The surface covered by this binder was a patch of beta strands and their neighbouring loops, where aromatic and aliphatic side chains lay among polar and charged ones. It belonged to a Streptomyces killer toxin-like beta/gamma crystallin domain-containing protein from Cutibacterium.

The target sequence, possibly one domain of the protein: MNFISSKAVKSGISIAAATAFAFSGIATAAPQAEAASKLVQVNCTKDHDLYITVDPKKNSWSRYCFKGHGSISVNLKGANLYISHGKKGHMWVSRTSSGWKNHSIEPVCAPLNPPLNISSISLY

The starting minibinder, 78 residues long: LKKLTEEQEKELESLIKQIKVLLDNPEIYDEKLIDELISKALKIVSEISGLSEKYIRKSYDNEPNRIYDFLLAFFDSM

Backbone model:
């Protein structure tokens, strides 16, 4: 369950200094995102921020769900839909095994045509 | 994305089940009926997601099996 806590203590304010470091090149405000939930894979039957389907197969399909913020390495081949519940971010994607590119995650339901391979996910 | 109300959740689940029954049973398959059920389900999805029914149908080449898979994924993600 996602709670809006007091901003500082319960990490509500996205003390996302790691992200700031990556984009601003600023040396250090070395924060701890300690109260912020690290991006992890969760069971899709649980509360989640991001839902991805991969290449639907007969009698089953692969579903991958994630909750939190930050980055996680993945190896999803042929992702054809993502649904983000209120979160922005990006994915590293490719149509082949090389040529990885940035693809935005918006807080929407987004069919992915043609399907994409995903090697990492970041939620802001 | 909005949240499904309890009424929308029940209706969408029921529509998905009915669509599946038609897809799984060729002897009772009715193109007109399945298209009607899909339209009703996509109206709920459109209200929640902001995607138009036309866009969703185009994304899946208006193929009932593919739209069913999308509807199931959408319902599951909520």

All structures and effects on binding were computed, not measured.

At the start, the binder's fourth helix supplied much of the interface. Its Phe70 and Phe74 rested on target Cys109, its Leu72 and Ala73 on target Trp61, and its Asp76 and Ser77 on target Tyr51. The third helix covered target Pro111. Each step was made from the best design so far, the incumbent, and only an improvement was carried forward.

In the first step, binder Arg66 to Gln, predicted recognition of the target was poorer than in the starting design. The arginine, on the fourth helix, had only grazed target Asn113, and the glutamine found no lasting partner. The binder also shifted, so that faint contact may not explain the loss.

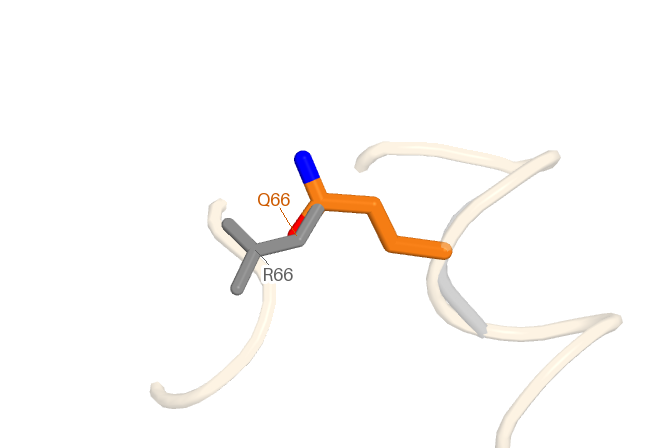
Binder Arg66 to Gln, with the old side chain gray and the new one orange; target residues, blue in other close-ups, were too distant to draw. These views use one predicted model apiece and draw its polar contacts as dashes; only those that persist from model to model count as bonds in the text.

Binding was next modelled for binder Ala73 to Ser, which neither helped nor hurt appreciably. The alanine had leaned on target Trp61, whereas the serine brushed target Tyr51, Thr53, Leu81 and Ile83. A small hydroxyl group seemed tolerable on this face of the fourth helix, but alanine stayed.

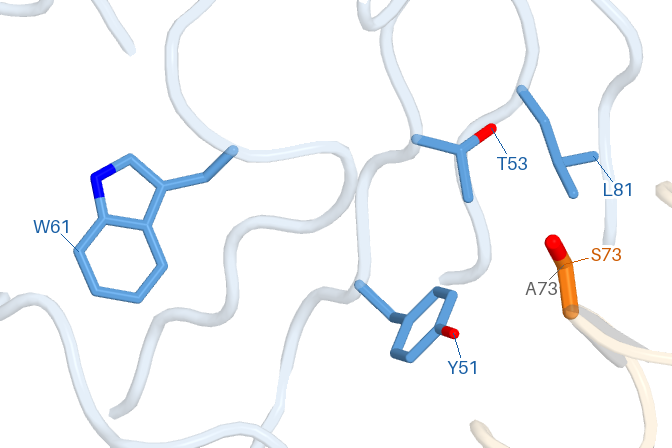
Binder Ala73 to Ser, among target Tyr51, Thr53, Trp61 and Leu81.

The predicted effect of combining binder Leu1 to Met with Ala73 to Ser was greatly reduced engagement. The terminal leucine had touched target Val108, and methionine reached target Ile83 and Cys109 as well. Since the serine alone had been neutral, suspicion fell on the methionine or the pairing, although the added contacts did not explain the loss.

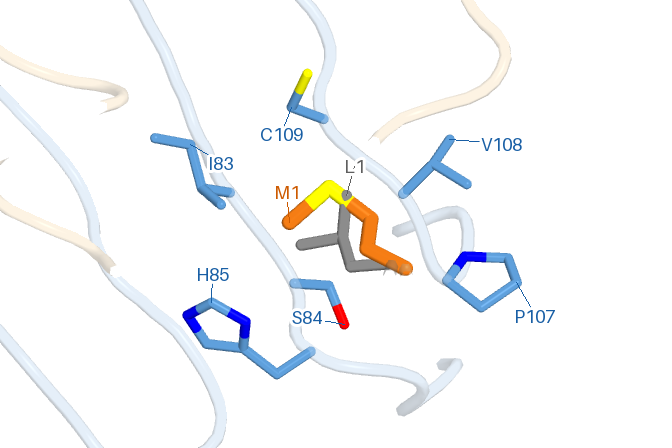
Binder Leu1 to Met, near target Ile83, His85, Val108 and Cys109.

In the binder Glu47 to Asp variant, computed recognition was about equal to the incumbent's. Neither acid held a contact with the target from this second-helix position. The binder moved somewhat, and the substitution was not kept.

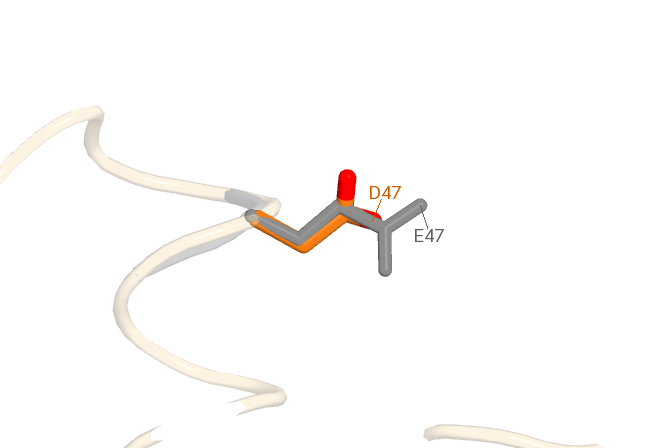
Binder Glu47 to Asp, with no target residue near enough to draw.

Binding was evaluated for binder Asn65 to Gln, which was predicted to help. The asparagine, on the fourth helix, had lacked a stable partner, while glutamine, one methylene longer, just reached target Asn59. So light a touch hardly explained the gain, and an accompanying shift of the binder may have mattered. This variant became the incumbent.

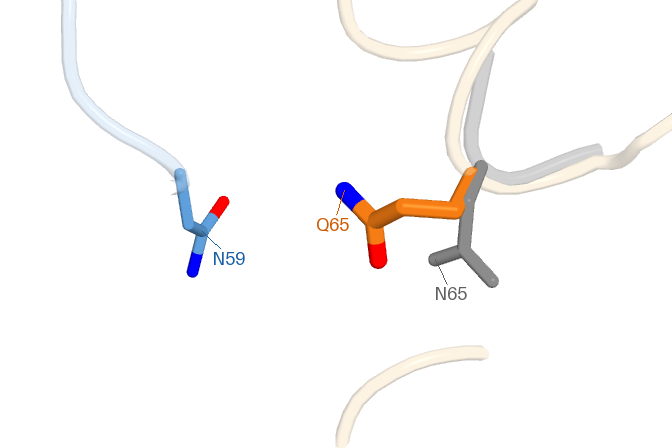
Binder Asn65 to Gln, beside target Asn59.

With binder Ser59 to Trp and Ala73 to Phe, modelled engagement fell far below the incumbent's. The third-helix serine had lain against target Pro111 and made a backbone hydrogen bond to target Asn113, while the alanine had met target Trp61. The variant could not be placed reliably. Crowding by the large rings was plausible, but neither could be singled out.

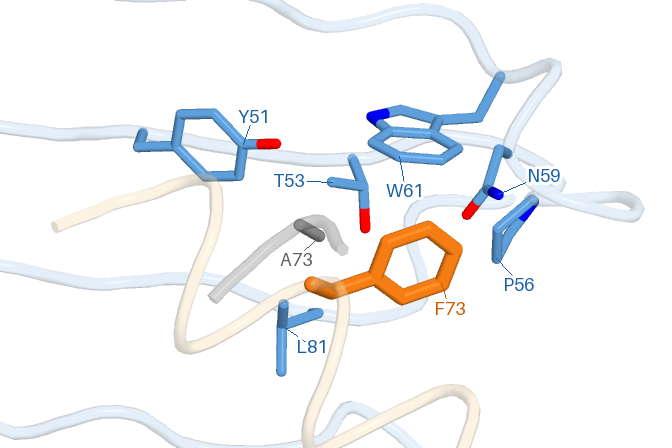
Binder Ala73 to Phe, near target Tyr51, Thr53, Trp61 and Leu81.

In the binder Leu72 to Lys variant, predicted recognition was poorer than in the incumbent. Leucine had covered part of target Trp61, and lysine made no persistent contact. The lost hydrophobic contact may have been costly, as may a positive charge in the vicinity of target Arg63.

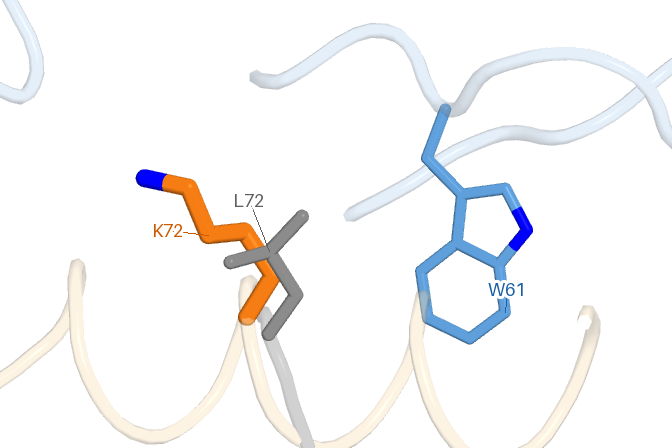
Binder Leu72 to Lys, with target Trp61.

Binder Ala73 to Asp hurt computed binding badly. In place of alanine's contact with target Trp61, aspartate touched target Thr53, hydrogen-bonded to target Tyr51 and formed a salt bridge with target Arg63. However, the binder shifted and its Asp76 lost the hydrogen bond to that tyrosine. The new acid apparently competed with an existing interaction and may have been costly to strip of water.

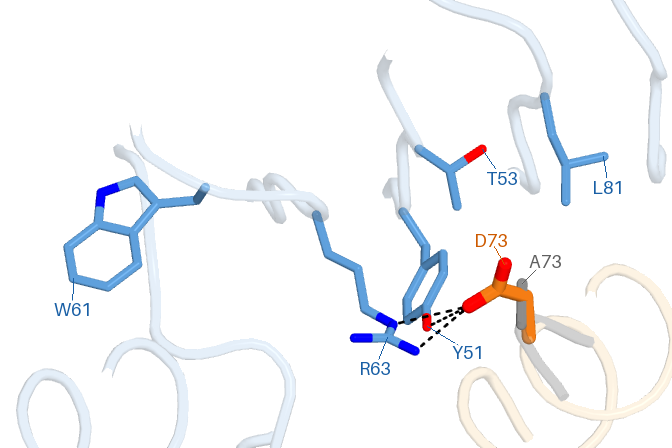
Binder Ala73 to Asp, among target Tyr51, Thr53, Trp61, Arg63 and Leu81.

The expected effect of binder Phe74 to Leu with Ser77 to Leu was a steep drop in engagement. The phenylalanine had covered target Cys109. The serine had sat against target Tyr51 and Ile83, with backbone hydrogen bonds to target His48 and His85. No trustworthy arrangement emerged, and the lost ring could not be separated from the added bulk.

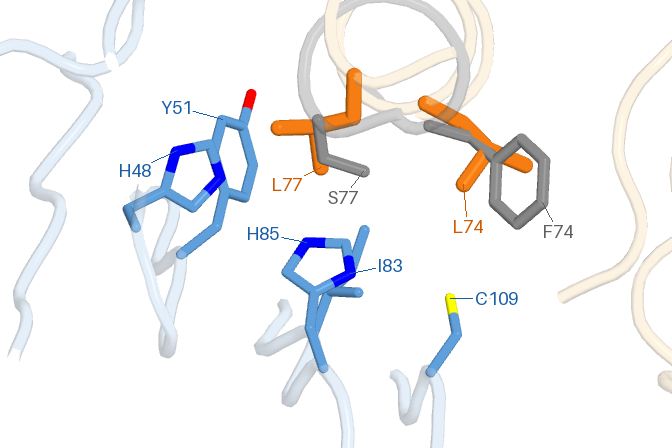
Binder Phe74 to Leu and Ser77 to Leu, with target His48, Tyr51, Ile83, His85 and Cys109.

In the variant carrying binder Leu72 to Ile and Ala73 to Leu, modelled recognition was far poorer. Both original residues had contacted target Trp61, and the new binder's placement was uncertain. Leucine may have been too large, and beta-branched isoleucine generally suits helices less well, but neither was tested alone.

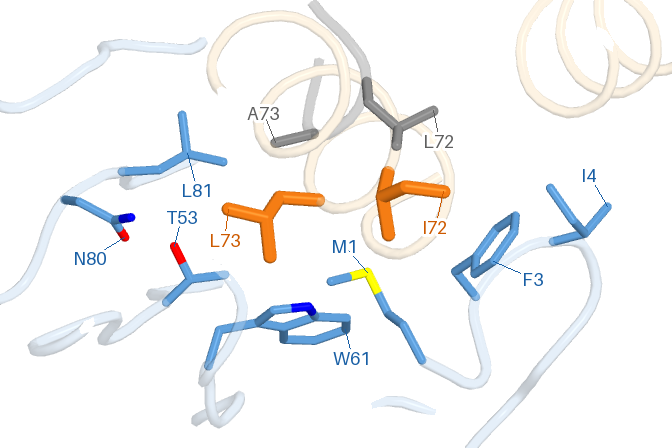
Binder Leu72 to Ile and Ala73 to Leu, with target residues including Thr53, Trp61, Asn80 and Leu81.

Binding was computed for binder Ala73 to Gln with Phe74 to Tyr, which hurt it greatly. Glutamine kept the contact with target Trp61 and added target Thr53 and Leu81, while the neighbouring ring moved from target Cys109 to Ile83. The binder shifted, perhaps because one or both larger side chains unseated the helix.

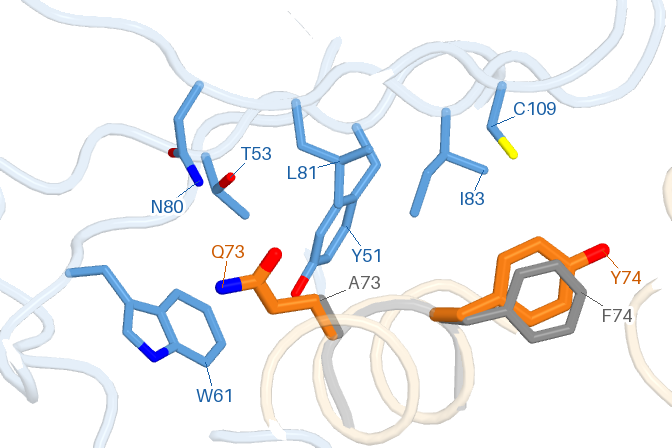
Binder Ala73 to Gln and Phe74 to Tyr, near target Thr53, Trp61, Leu81, Ile83 and Cys109.

The predicted effect of binder Glu36 to Lys with Asp69 to Gln was improved engagement. Position 36, on the second helix, had no regular target partner before or after. On the fourth helix, aspartate had only skimmed target Asn59 and Trp61, whereas glutamine settled against both and hydrogen-bonded to the asparagine's backbone. Binder Tyr60 and Phe70 also reached the tryptophan. A longer, neutral amide probably suited this loop, although its share was not isolated. Both substitutions joined Gln65 in the incumbent.

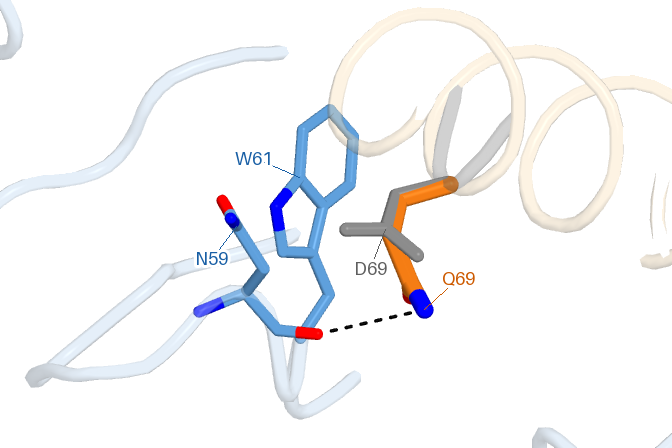
Binder Asp69 to Gln, beside target Asn59 and Trp61.

In the variant with binder Lys20 to Ser and Phe74 to Val, expected recognition was far poorer than in the new incumbent. Position 20, on the first helix, held no contact in either form. Valine only grazed target Ile83 and Cys109, where phenylalanine had rested on the cysteine, and binder Tyr60 and Phe70 left target Trp61. Valine was plausibly too short to replace the ring.

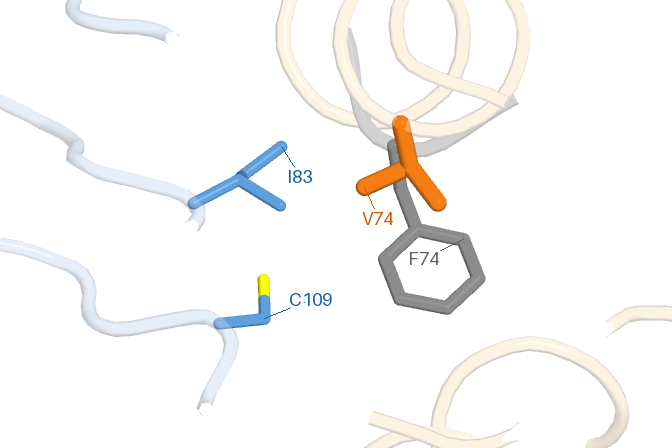
Binder Phe74 to Val, with target Ile83 and Cys109.

Binder Gln69 to Trp, paired with Phe74 to Val, hurt predicted binding, though less severely. Tryptophan spread over target Pro56, Asn59, Ser60 and Trp61 but lacked glutamine's backbone hydrogen bond, and valine again made only marginal contact. The broad ring may have offset some of the loss, but valine was never tested alone.

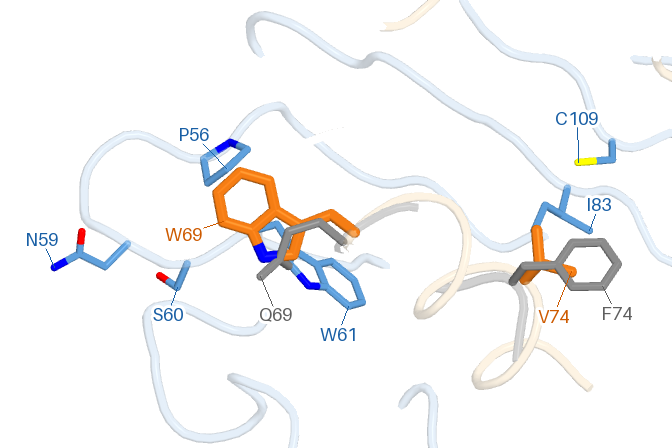
Binder Gln69 to Trp and Phe74 to Val, with target Pro56, Asn59, Ser60, Trp61, Ile83 and Cys109.

With binder Leu51 to Lys and Phe75 to Tyr, computed engagement was sharply reduced. The loop leucine had covered target Cys109 and Pro111, whereas lysine lay against target Val108 and Cys109. Position 75, previously without a stable partner, reached target Phe3 as the binder shifted. A charge on a nonpolar patch was a plausible cause, though the tyrosine could not be cleared.

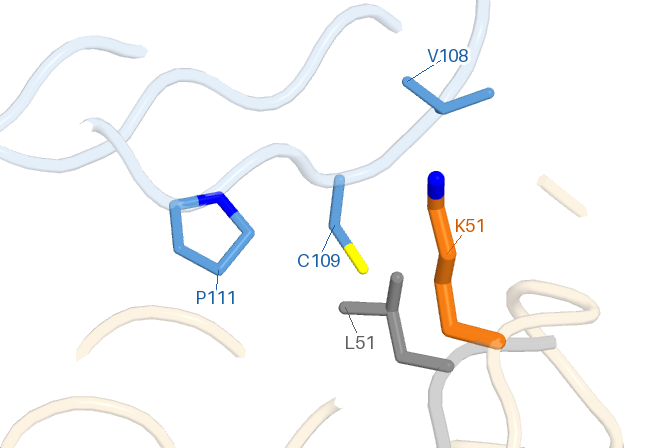
Binder Leu51 to Lys, near target Val108, Cys109 and Pro111.

In the variant combining binder Glu9 to Leu and Ala73 to Met, predicted recognition was far poorer. Position 9, on the first helix, made no sustained contact either way. Alanine had met target Tyr51 and Trp61, and methionine kept the tryptophan but exchanged the tyrosine for target Thr53 and Leu81. Binder Tyr60 and Gln65 lost their hold on target Trp61 and Asn59, respectively, suggesting that the extra bulk disturbed nearby contacts.

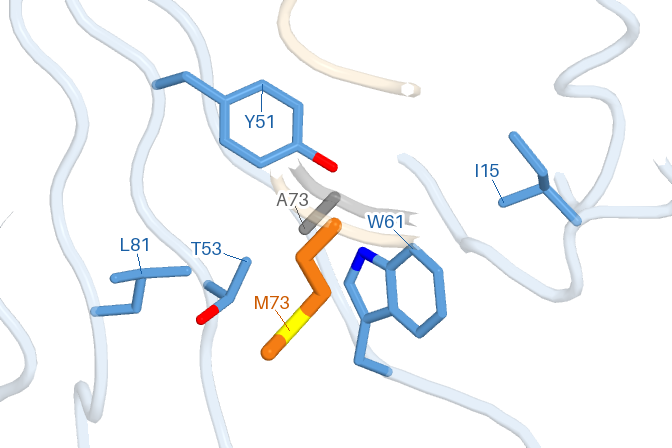
Binder Ala73 to Met, among target Ile15, Tyr51, Thr53, Trp61 and Leu81.

Binding was modelled for binder Arg66 to Ser with Met78 to Gln, which hurt it greatly. Serine gave up arginine's light touch on target Asn59 and Trp61, and the terminal glutamine only brushed target His85, where methionine had rested. Binder Gln69 also lost its hydrogen bond to the target backbone. Either substitution could have been responsible.

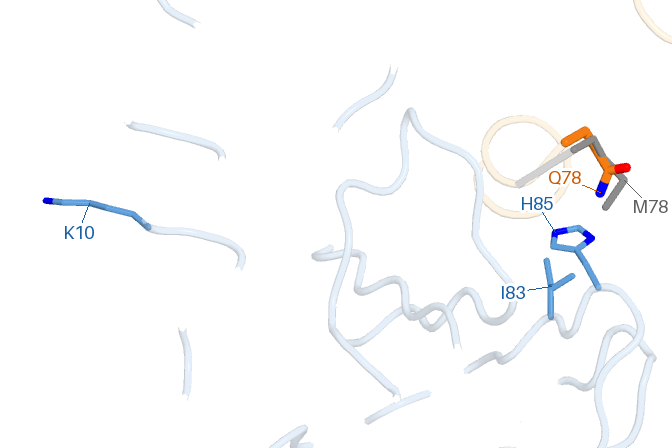
Binder Met78 to Gln, with target Lys10, Ile83 and His85.

The predicted effect of binder Arg66 to Gln with Leu72 to Asp was improved engagement, and both were kept. Where arginine had hardly reached the target loop, glutamine hydrogen-bonded to target Asp55, Asn59 and Trp61. The leucine had by now no stable contact, whereas aspartate formed a salt bridge with target Arg63, consistent with the earlier setback for lysine there. Arg66 to Gln alone had been unfavorable in the starting design, so either the aspartate carried the gain or the glutamine depended on its new neighbours.

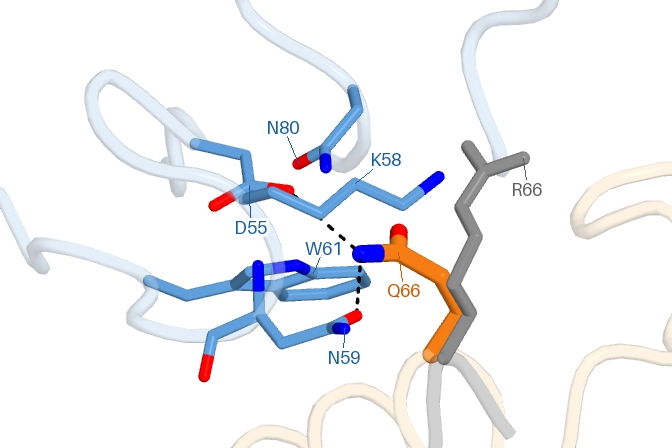
Binder Arg66 to Gln, among target Asp55, Lys58, Asn59, Trp61 and Asn80.

This incumbent was the best design overall, with a confidently modelled interface and predicted binding far better than at the start. It carried Glu36 to Lys, Asn65 to Gln, Arg66 to Gln, Asp69 to Gln and Leu72 to Asp.

Its sequence: LKKLTEEQEKELESLIKQIKVLLDNPEIYDEKLIDKLISKALKIVSEISGLSEKYIRKSYDNEPQQIYQFLDAFFDSM

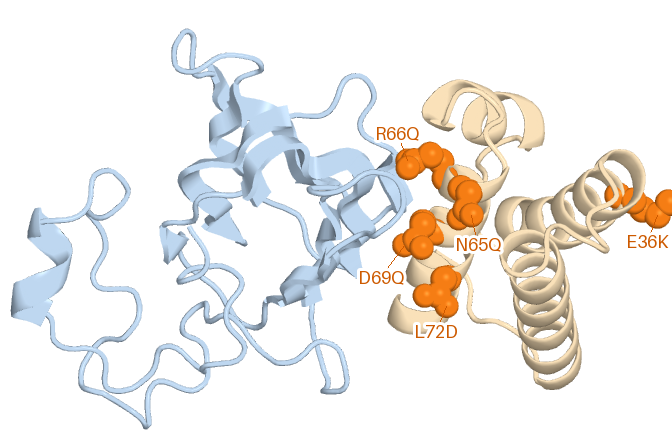
The whole final complex, with the target pale blue, the binder pale orange and the side chains that differ from the start as orange spheres.

Against this target, the predictions favored a binder with a hydrophobic centre and well-matched polar edges. Binder Phe70 and Phe74, supported by Leu1, Leu51, Tyr55 and Tyr60, covered the nonpolar surface of target Leu81, Val108, Cys109 and Pro111. Glutamines at binder positions 65, 66 and 69, taken together, suited the target loop around Asn59 and Trp61. Aspartates at binder positions 72 and 76 paired with target Arg63 and Tyr51, respectively. Binder position 73 was best kept small, as alanine or serine, and the favored design retained serines at 59 and 77.

The predictions disfavored lysine at binder position 72 and aspartate at 73. On the weaker evidence of paired substitutions, they also argued against bulk at 59, 73 or 77, methionine at 1, lysine at 51 and replacing Phe74. Several variants gained contacts and still lost predicted affinity, so each new contact had to be weighed against those it displaced.